# Designing a Nanobody Surface Against UDP-Glucose 4-Epimerase

## The target and the starting design

The target is UDP-glucose 4-epimerase from a member of the Bacteroidota, an enzyme that interconverts UDP-glucose and UDP-galactose. The sequence used here may be one domain of it.

Target sequence: MKRVDATDKAKNLIQQLKEKHGDLMFYQAGGCCEGTQPQCFRKGEFYLRYKDVCIGTIEDIEFWVDKDLFEYWKHAHFELDVIDAIGAGGFSLEVPLGKTFKVNYRIFTQDEINLLDEVKLNT

The binder is a nanobody, a single antibody domain that usually meets its target through three variable loops, CDR1, CDR2 and CDR3. Residues are numbered sequentially along each chain, not by an antibody scheme.

Starting design: QVQLAESGGGLVQPGGSLRLSCSASGGISDIQAMGWYRQAPGKQRELVASIGFSDRGFTNYADSVKGRFTISRDNVEKRVYLEMNNLKPEDTAVYYCNAMLISSNYWGQGTQVTVSS

In silico complex, binder last:
């Protein structure tokens, strides 16, 4: 059971960004409070902290999650989506295109929890 | 939290130069990047330039300012600079500093840049 997937809109934007920038990475930060948006950078441009969690890949691009967010949301499925608006700030690669990545969450069922893919830790 | 203070805006003739400065203070330990947005009246806010604070580092520029604007940083003072050369009337806007942290970002109050003869 994959922990992260993307809508067709998000996959299309990812392809455009890969063509322009080469290898990419995603980083989703957060804590107990709502609501940072995922950030898209060239691979290696966003500083990963010790024990940050890669929850999977989208189009071969690693999706990293803050270690504290993962503890809180480890039983949630992340769906990467796109809105046609400029977000609240930051320097994500989609911003110059007038777009913002977002995540739609849902809680896994118990059967899905039993089948979840392993995560990778930044060590 | 984090407070940002911009300075260096003003009125300049086309072809002129300005240097913007932005200083960060408060809880600044986790700043990942800083940079500049701008907004002209009646237009959408747009990203101008950004600079990364990670070991790899990075700089990015909007296509409209490449070759004319240079972003730089002082990591010790948590300060960024935007050197704007060969300014054009279309560069007229309020320039806003933004600091991106792990889970949040913060805005300055803005500084006006006006390019007019």
């Amino acid at each position: 059971m994959k922990r992260v997937d993307a809508t067709d809109k998000a996959k299309n934007l990812i392809q455009q960004l890969k063509e322009k920038h080469g290898d990419l990475m995603f980083y989703q930060a957060g804590g107990c409070c709502e609501g940072t948006q995922p950030q898209c950078f060239r691979k290696g441009e966003f500083y990963l902290r010790y024990k940050d969690v890669c929850i999977g890949t989208i189009e071969d691009i690693e999706f990293w999650v803050d270690k504290d967010l993962f503890e809180y949301w480890k039983h949630a499925h992340f769906e990467l989506d796109v809105i046609d608006a400029i977000g609240a700030g930051g320097f994500s690669l989609e911003v110059p295109l007038g777009k913002t990545f977002k995540v739609n969450y849902r809680i896994f069922t118990q059967d899905e929890i039993n089948l979840l893919d392993e995560v990778k830790l930044n060590t | 939290q984090v407070q940002l203070a911009e300075s260096g805006g003003g009125l300049v003739q086309p072809g002129g130069s300005l240097r913007l400065s932005c200083s960060a203070s408060g809880g600044i330990s986790d700043i990942q990047a800083m940079g500049w947005y701008r907004q002209a009246p009646g237009k959408q806010r747009e990203l101008v330039a950004s600079i990364g604070f990670s070991d790899r580092g990075f700089t990015n520029y909007a296509d409209s300012v490449k070759g004319r604007f240079t972003i730089s940083r002082d990591n010790v003072e948590k300060r960024v600079y935007l050197e704007m050369n060969n300014l054009k009337p279309e560069d007229t806007a309020v320039y806003y500093c933004n600091a991106m942290l792990i889970s949040s970002n913060y805005w300055g109050q803005g500084t006006q840049v006006t390019v007019s003869s």

All structures and binding outcomes below are computational estimates drawn from predicted interfaces; none has been measured in the laboratory.

In the starting model, the binder sits over two neighboring features of the target. One is a glycine-rich loop, A88 to G90, leading into the exposed aromatic F91. Binder residues A33, Y37, L47, S50, N98 and M100 all touch F91, while N105 and W107 lie against G89. The side chains of Y37 and N98 also hydrogen-bond to the backbone of G90, and that of W107 to the backbone of A88.

The other feature is the stretch from K43 to Y47, next to the strand residues F41 and R42. Here Q32 from CDR1 meets F46 and Y47, while S54, R56 and F58 from CDR2 cluster around E45. M100, in CDR3, bridges the two areas by touching Q39, F41 and F46 as well as the glycine loop.

Each round below changes one or two binder residues in the reference, the best design so far. A change is carried forward only if the new design becomes the reference.

## Round 1: I102L

I102 is in CDR3, where its side chain rests on the target's R49. The change to leucine keeps the residue nonpolar and the same size, but moves the branch point of the side chain.

The change is predicted to be tolerated, with no real difference from the reference, which stays as it was. L102 still touches R49 and adds F46. Elsewhere, the binder's K66 now lies close to the target's K20, a pairing of like charges. That may offset the added contact.

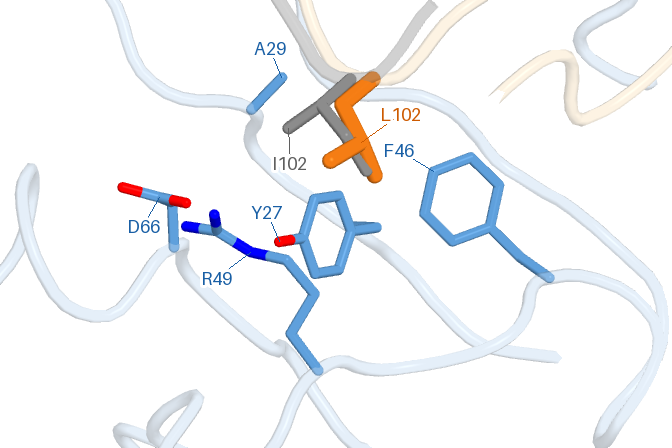
Close-up of I102L, with the old side chain in gray, the new one in orange and target residues Y27, A29, F46, R49 and D66 in blue. The close-ups each come from a single predicted structure, whose polar contacts are dashed; the text counts only contacts that most of the models share.

## Round 2: Q32F

Q32, in CDR1, lies against F46 and Y47 of the target, and its side chain hydrogen-bonds to the backbone of Y47. Phenylalanine exchanges this polar side chain for an aromatic one.

The variant comes out behind in the prediction, so Q32 stays. F32 touches F41 and F46, and the binder's D63 gains a salt bridge with K20. In exchange, the bond to Y47 disappears, F58 loses F41 and M100 loses F46. A likely reason is that phenylalanine's side chain cannot replace glutamine's hydrogen bond.

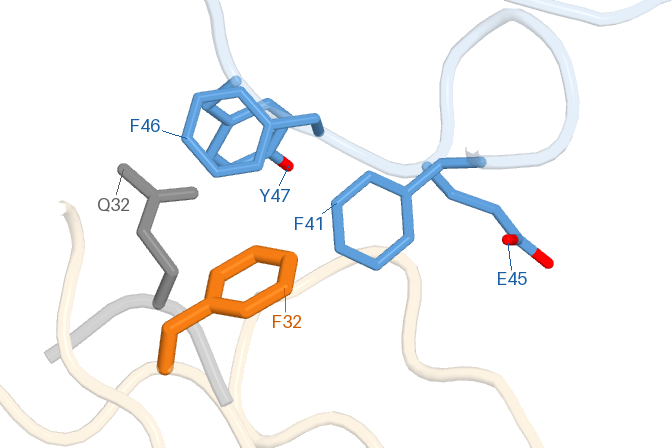
Close-up of Q32F, with target residues F41, E45, F46 and Y47.

## Round 3: S50V

S50 is a small CDR2 residue resting against F91 of the target. Valine is bulkier and has no hydroxyl group.

The predicted effect is strongly negative, and S50 is kept. The model no longer settles on a trustworthy binding arrangement, so there are no new contacts to interpret. One possibility is that the extra bulk does not fit beside F91.

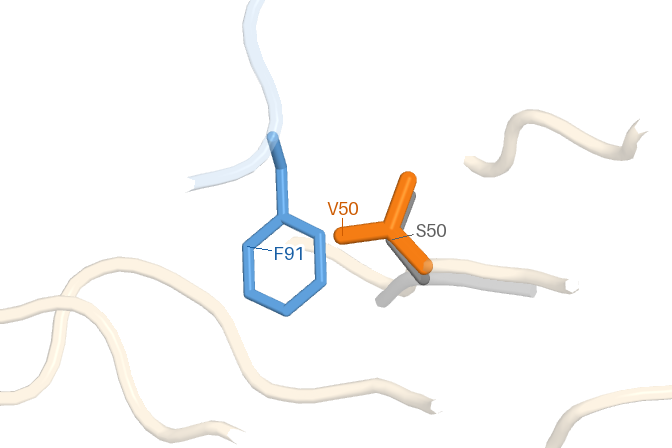
Close-up of S50V, with target residue F91.

## Round 4: S54G + N105F

Two changes arrive together. S54, in CDR2, touches Y47 and hydrogen-bonds through its side chain to the backbone of E45; glycine removes that side chain. N105, in CDR3, rests on G89; phenylalanine makes it large and aromatic.

The pair outperforms the reference in silico, and both changes are carried forward. G54 makes no lasting contact with the target, whereas F105 spreads over Q39, A88, G89 and G90. The broader nonpolar surface at 105 probably helps, but the two changes were not tested apart, so the gain belongs to the pair.

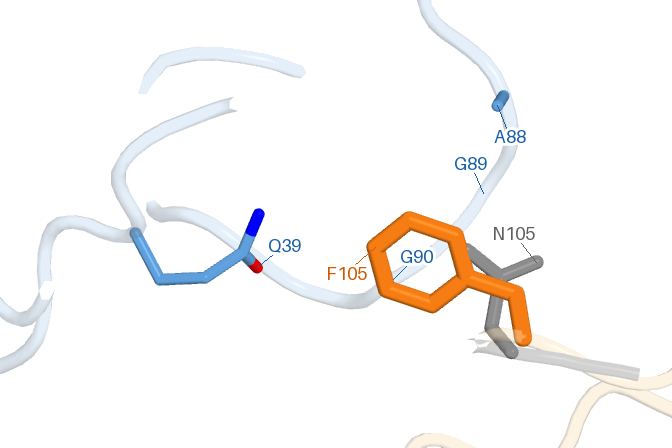
Close-up of N105F, with target residues Q39, A88, G89 and G90.

## Round 5: R56V + S103G

In the new reference, R56 of CDR2 lies against the target's G44, and S103 of CDR3 makes only light contact with the loop around G30 and G35. Valine removes the positive charge at 56, and glycine removes the side chain at 103.

Together they are predicted to be tolerated, with no clear movement either way, and neither is kept. V56 only grazes G44, and G103 still brushes A29, G30 and G35. Since the original contacts were modest, there was perhaps little to lose.

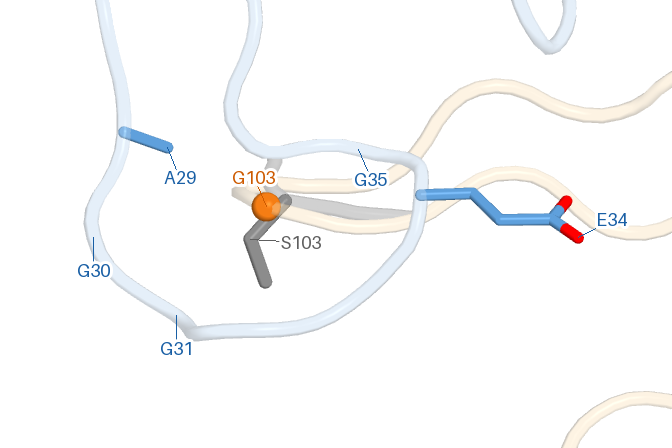
Close-up of S103G, with target residues A29, G30, G31, E34 and G35.

## Round 6: M34F + N98Y

M34, in CDR1, lightly touches F91 of the target. N98, in CDR3, rests on F91 and hydrogen-bonds through its side chain to the backbone of G90. Both become aromatic residues, and tyrosine is much larger than asparagine.

The double change is predicted to be severely damaging, and the reference stands. No dependable placement emerges from the model, so the fate of the individual contacts cannot be read. Added bulk near F91 may be the problem, though the pair does not show which position is responsible.

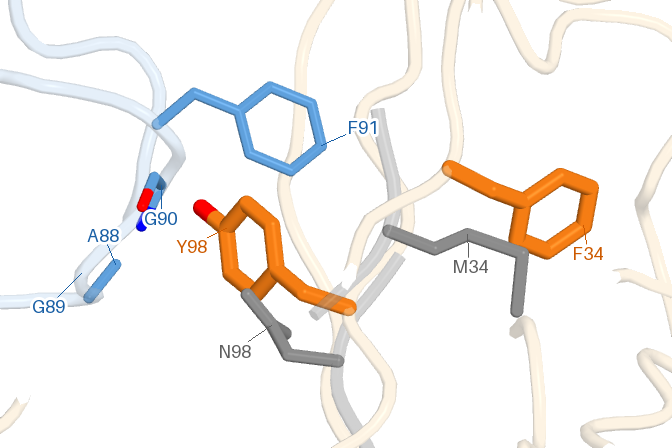
Close-up of M34F and N98Y, with target residues A88, G89, G90 and F91.

## Round 7: F58H

F58, in CDR2, touches F41 and E45 of the target. Histidine also has a ring, but a smaller and more polar one.

This variant falls far behind in the prediction, and F58 remains. H58 keeps its place against E45 and adds a hydrogen bond to it, but contact with F41 is gone, as is R56's contact with G44. The new polar bond apparently does not make up for the lost meeting of two nonpolar aromatic side chains.

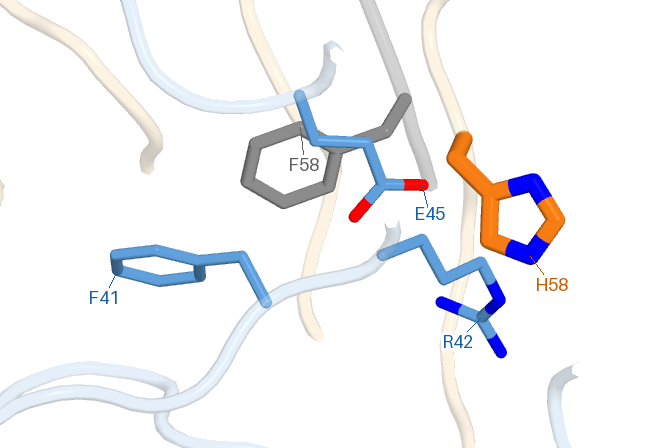
Close-up of F58H, with target residues F41, R42 and E45.

## Round 8: D55P

D55 is in CDR2 and has no lasting contact with the target. Proline replaces its negative charge with a compact nonpolar ring.

The predicted effect is positive, and P55 joins the reference. The new residue rests on Y47, and the backbone of I31, in CDR1, gains a hydrogen bond to Y47. Because this change was made alone, the gain can be assigned to it. Proline's nonpolar surface probably suits the aromatic Y47 better than a charged group does.

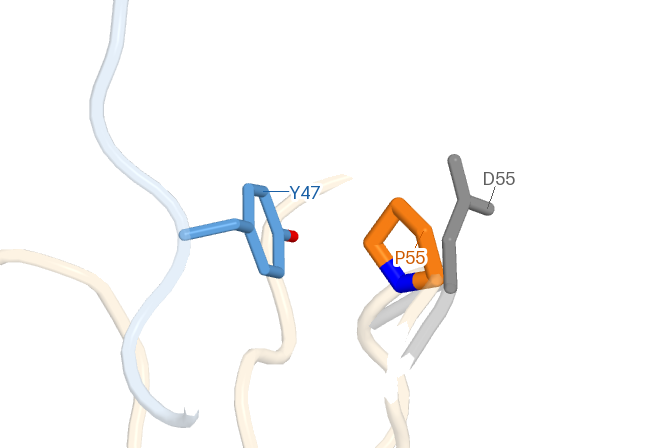
Close-up of D55P, with target residue Y47.

## Round 9: I102L + S103G

Two CDR3 changes seen earlier return, now side by side. In the current reference, I102 touches F46 and R49, while S103 lightly brushes the target from A29 to T36.

The combination comes out ahead in the prediction, and both changes are carried forward. L102 now forms a backbone-to-backbone hydrogen bond with G30, and G103 still skims A29, G30 and T36. Q32 trades its contacts with Y47 for a hydrogen bond to Y27, the backbone bond from I31 is lost, R56 hydrogen-bonds to the backbone of G44, and F105 reaches Q37. Glycine's lack of a side chain may let this part of CDR3 settle closer, but the pair must share the credit.

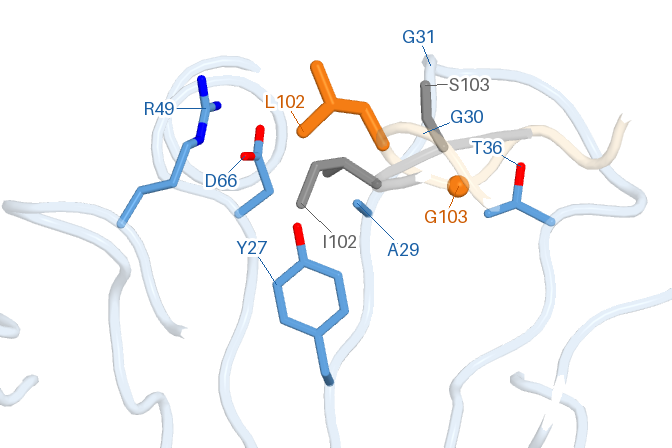
Close-up of I102L and S103G, with target residues Y27, A29, G30, G31, T36, R49 and D66.

## Round 10: F105E

F105 now covers Q37, Q39, A88, G89 and G90 of the target. Glutamate puts a negatively charged side chain in its place.

The change underperforms badly in silico, so F105 stays. E105 hydrogen-bonds to the backbone of G90 but loses the wide contact, while Q32 loses its bond to Y27 and L47 its contact with F91. A charged group is probably a poor substitute for a broad nonpolar one here.

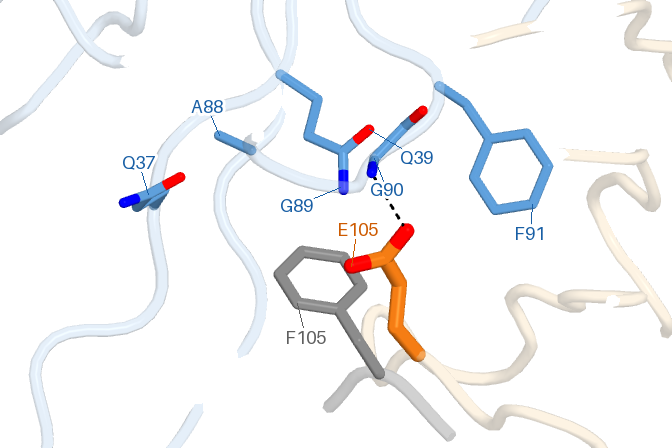
Close-up of F105E, with target residues Q37, Q39, A88, G89, G90 and F91.

## Round 11: L101T + F105N

L101, in CDR3, has no lasting contact with the target; threonine is smaller and more polar. At 105, phenylalanine gives way to asparagine, the residue of the starting design.

The pair is predicted to be highly damaging, and neither change is kept. T101 also makes no lasting contact. N105 touches G89 and hydrogen-bonds to the backbone of G90, but no longer covers the rest of the surface that F105 reached. That smaller footprint is a plausible cause, although L101T may contribute.

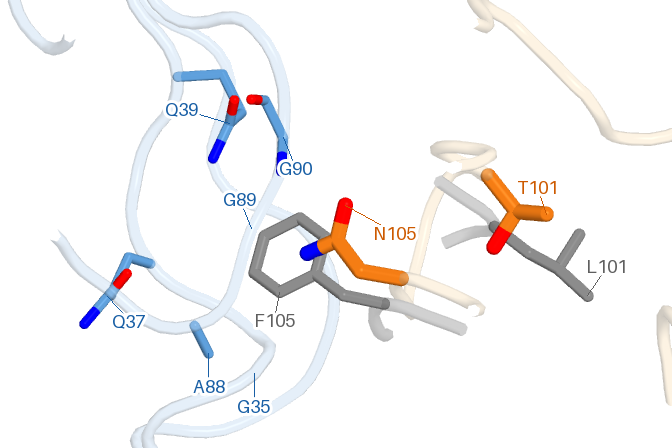
Close-up of L101T and F105N, with target residues G35, Q37, Q39, A88, G89 and G90.

## Round 12: F58P + F105W

F58 still touches F41 and E45, and F105 still covers the glycine loop along with Q37 and Q39. Proline shortens the first side chain and removes its aromatic ring; tryptophan enlarges the second.

The design lands far behind the reference in the prediction, which is therefore unchanged. P58 keeps E45 but loses F41, just as histidine did. W105 touches T36, Q39, G89 and G90, while L47 loses V95 and M100 loses F91. The missing contact with F41 may well matter, but the larger ring at 105 cannot be cleared of blame.

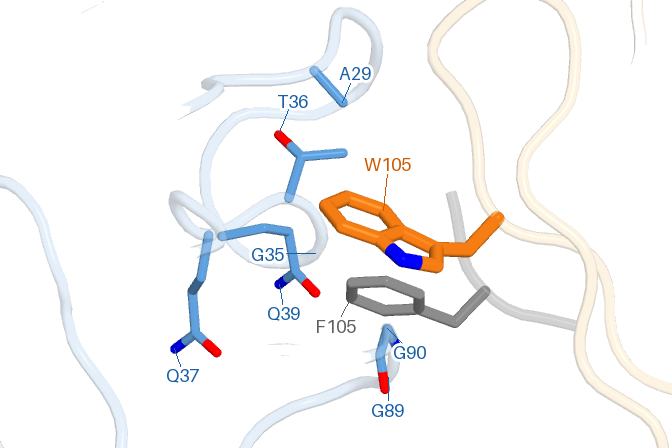
Close-up of F105W, with target residues A29, G35, T36, Q37, Q39, G89 and G90.

## Round 13: G57S + F105L

G57, in CDR2, only skims E45 of the target, and serine gives it a small polar side chain. Leucine at 105 stays nonpolar but lacks the flat aromatic ring of F105.

The predicted effect is strongly negative, so both original residues remain. S57 has no lasting contact, and L105 touches only G90 and F91. Hydrogen bonds from Q32, N98 and W107 also vanish. Leucine's smaller, non-aromatic side chain probably covers this surface less well, with some doubt left by the change at 57.

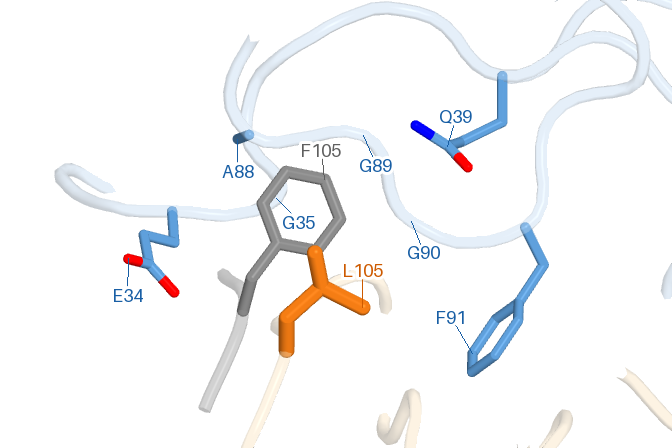
Close-up of F105L, with target residues E34, G35, Q39, A88, G89, G90 and F91.

## Round 14: T59W

T59, at the end of CDR2, makes only slight contact with the target's R42. Tryptophan is far larger and aromatic.

The change is predicted to be tolerated, leaving the design level with the reference, and T59 is kept. W59 has no lasting contact with the target. Its size therefore seems to bring neither a useful contact nor a serious clash.

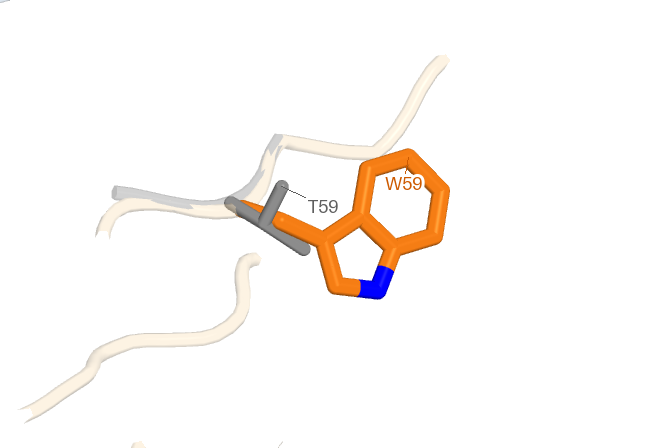
Close-up of T59W, with no target residue near enough to be drawn.

## Round 15: A99V + M100W

A99, in CDR3, lightly touches F91. Its neighbor M100 is much more engaged, meeting Y27, Q39, F41, F46 and F91 of the target. Valine adds a little bulk at 99, and tryptophan a great deal at 100.

Together they are predicted to be severely damaging, and the reference holds. Yet W100 keeps all of M100's contacts, adds A29 and hydrogen-bonds to the backbone of G35. Q32 does lose its bond to Y27, and F105 its contact with Q37, but the contacts do not clearly explain so large a drop.

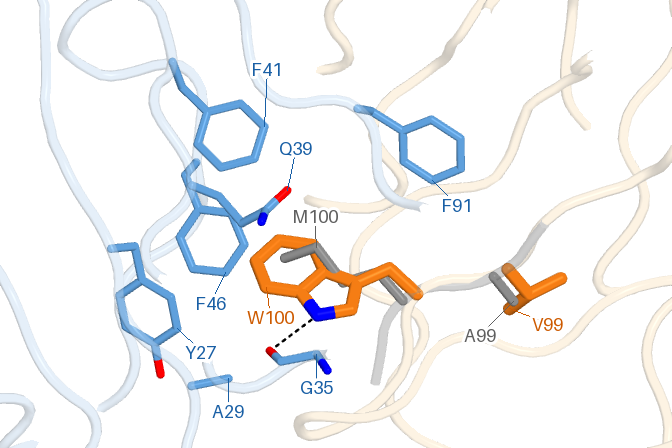
Close-up of A99V and M100W, with target residues Y27, A29, G35, Q39, F41, F46 and F91.

## Round 16: L102Q

L102 holds a backbone-to-backbone hydrogen bond with the target's G30. Glutamine is similar in length but polar.

The variant comes out far behind in the prediction, and L102 stays. Q102 merely brushes R49. The backbone bond with G30 passes to G103, and D30 of the binder gains a salt bridge with R49, while F105 loses Q37. Position 102 may favor a nonpolar side chain, though the listed contacts do not show why directly.

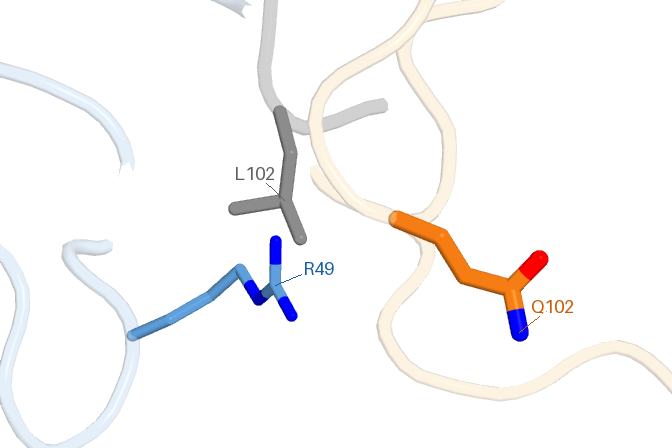
Close-up of L102Q, with the old binder laid onto the new pose and target residue R49.

## Round 17: N98L + M100Y

N98 touches F91 and hydrogen-bonds through its side chain to the backbone of G90; M100 reaches Y27, Q39, F41, F46 and F91. Leucine cannot make that side-chain hydrogen bond, and tyrosine brings an aromatic ring with a hydroxyl group.

The pair is predicted to be tolerated, close enough to the reference that neither change is adopted. L98 stays against F91 without the bond to G90. Y100 keeps every contact of M100 except F41. Much of the nonpolar contact survives, which may balance the lost hydrogen bonds, including one from W107 to the backbone of A88.

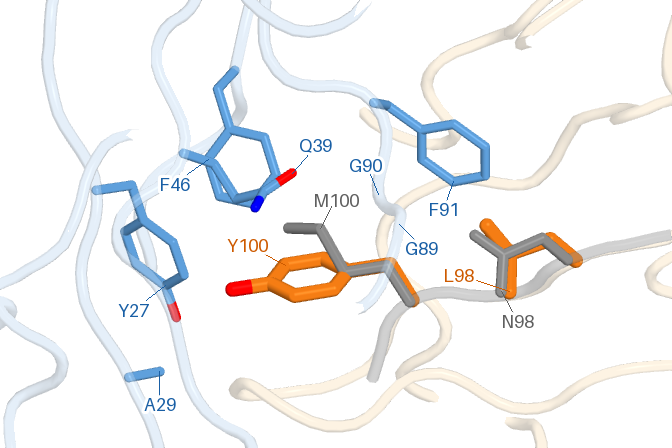
Close-up of N98L and M100Y, with target residues Y27, A29, Q39, F46, G89, G90 and F91.

## Round 18: F58M + A99V

F58 again starts in contact with F41 and E45, and A99 lightly touches F91. Methionine is nonpolar and flexible but not aromatic; valine is slightly larger than alanine.

This pair underperforms by a wide margin in silico, and the reference is unchanged. M58 meets R42 and E45 but not F41, while V99 touches F91 as lightly as before. Hydrogen bonds from Q32 to Y27 and from R56 to the backbone of G44 are lost. The absence of F41 contact is again a likely factor, though A99V clouds the comparison.

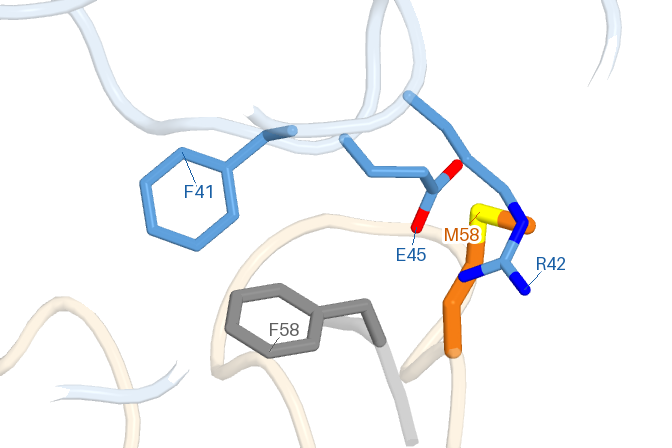
Close-up of F58M, with target residues F41, R42 and E45.

## The final design

The best design overall is the reference set in Round 9. It carries S54G, D55P, I102L, S103G and N105F, and is predicted to be far better than the starting design.

Final design: QVQLAESGGGLVQPGGSLRLSCSASGGISDIQAMGWYRQAPGKQRELVASIGFGPRGFTNYADSVKGRFTISRDNVEKRVYLEMNNLKPEDTAVYYCNAMLLGSFYWGQGTQVTVSS

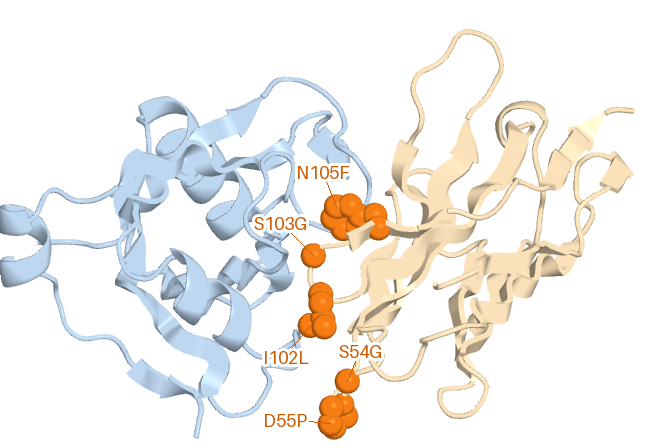
The whole final complex, with the target in pale blue, the binder in pale orange and the side chains that differ from the start as orange spheres.

## What this target wants from a binder

The predictions favor a broad aromatic side chain at 105, lying over Q37, Q39 and the A88 to G90 loop. Phenylalanine is the best residue tried there. Glutamate, tested alone, does far worse; asparagine, leucine and tryptophan do too, though each came with a second change.

They also favor phenylalanine at 58, against F41 and E45. Histidine, proline and methionine all lose F41 and all fall far behind, with histidine the only one tested alone.

Near F91, the predictions favor a small residue at 50, where valine is strongly disfavored. Positions 98 and 100 are less strict: leucine and tyrosine are tolerated there together, while tyrosine at 98 and tryptophan at 100 appear only in failing pairs.

Toward Y47, a compact nonpolar proline at 55 is favored over aspartate. At 32, glutamine's hydrogen bonding is favored over phenylalanine, a comparison made only in the starting design. At 102, leucine is favored over glutamine; the benefit of leucine over isoleucine appears only alongside glycine at 103.

What to avoid, then, is charge at 105, loss of the aromatic contact with F41, and added bulk at 50. New contacts alone are not a reliable guide: several variants gain hydrogen bonds or salt bridges and are still predicted to bind less well.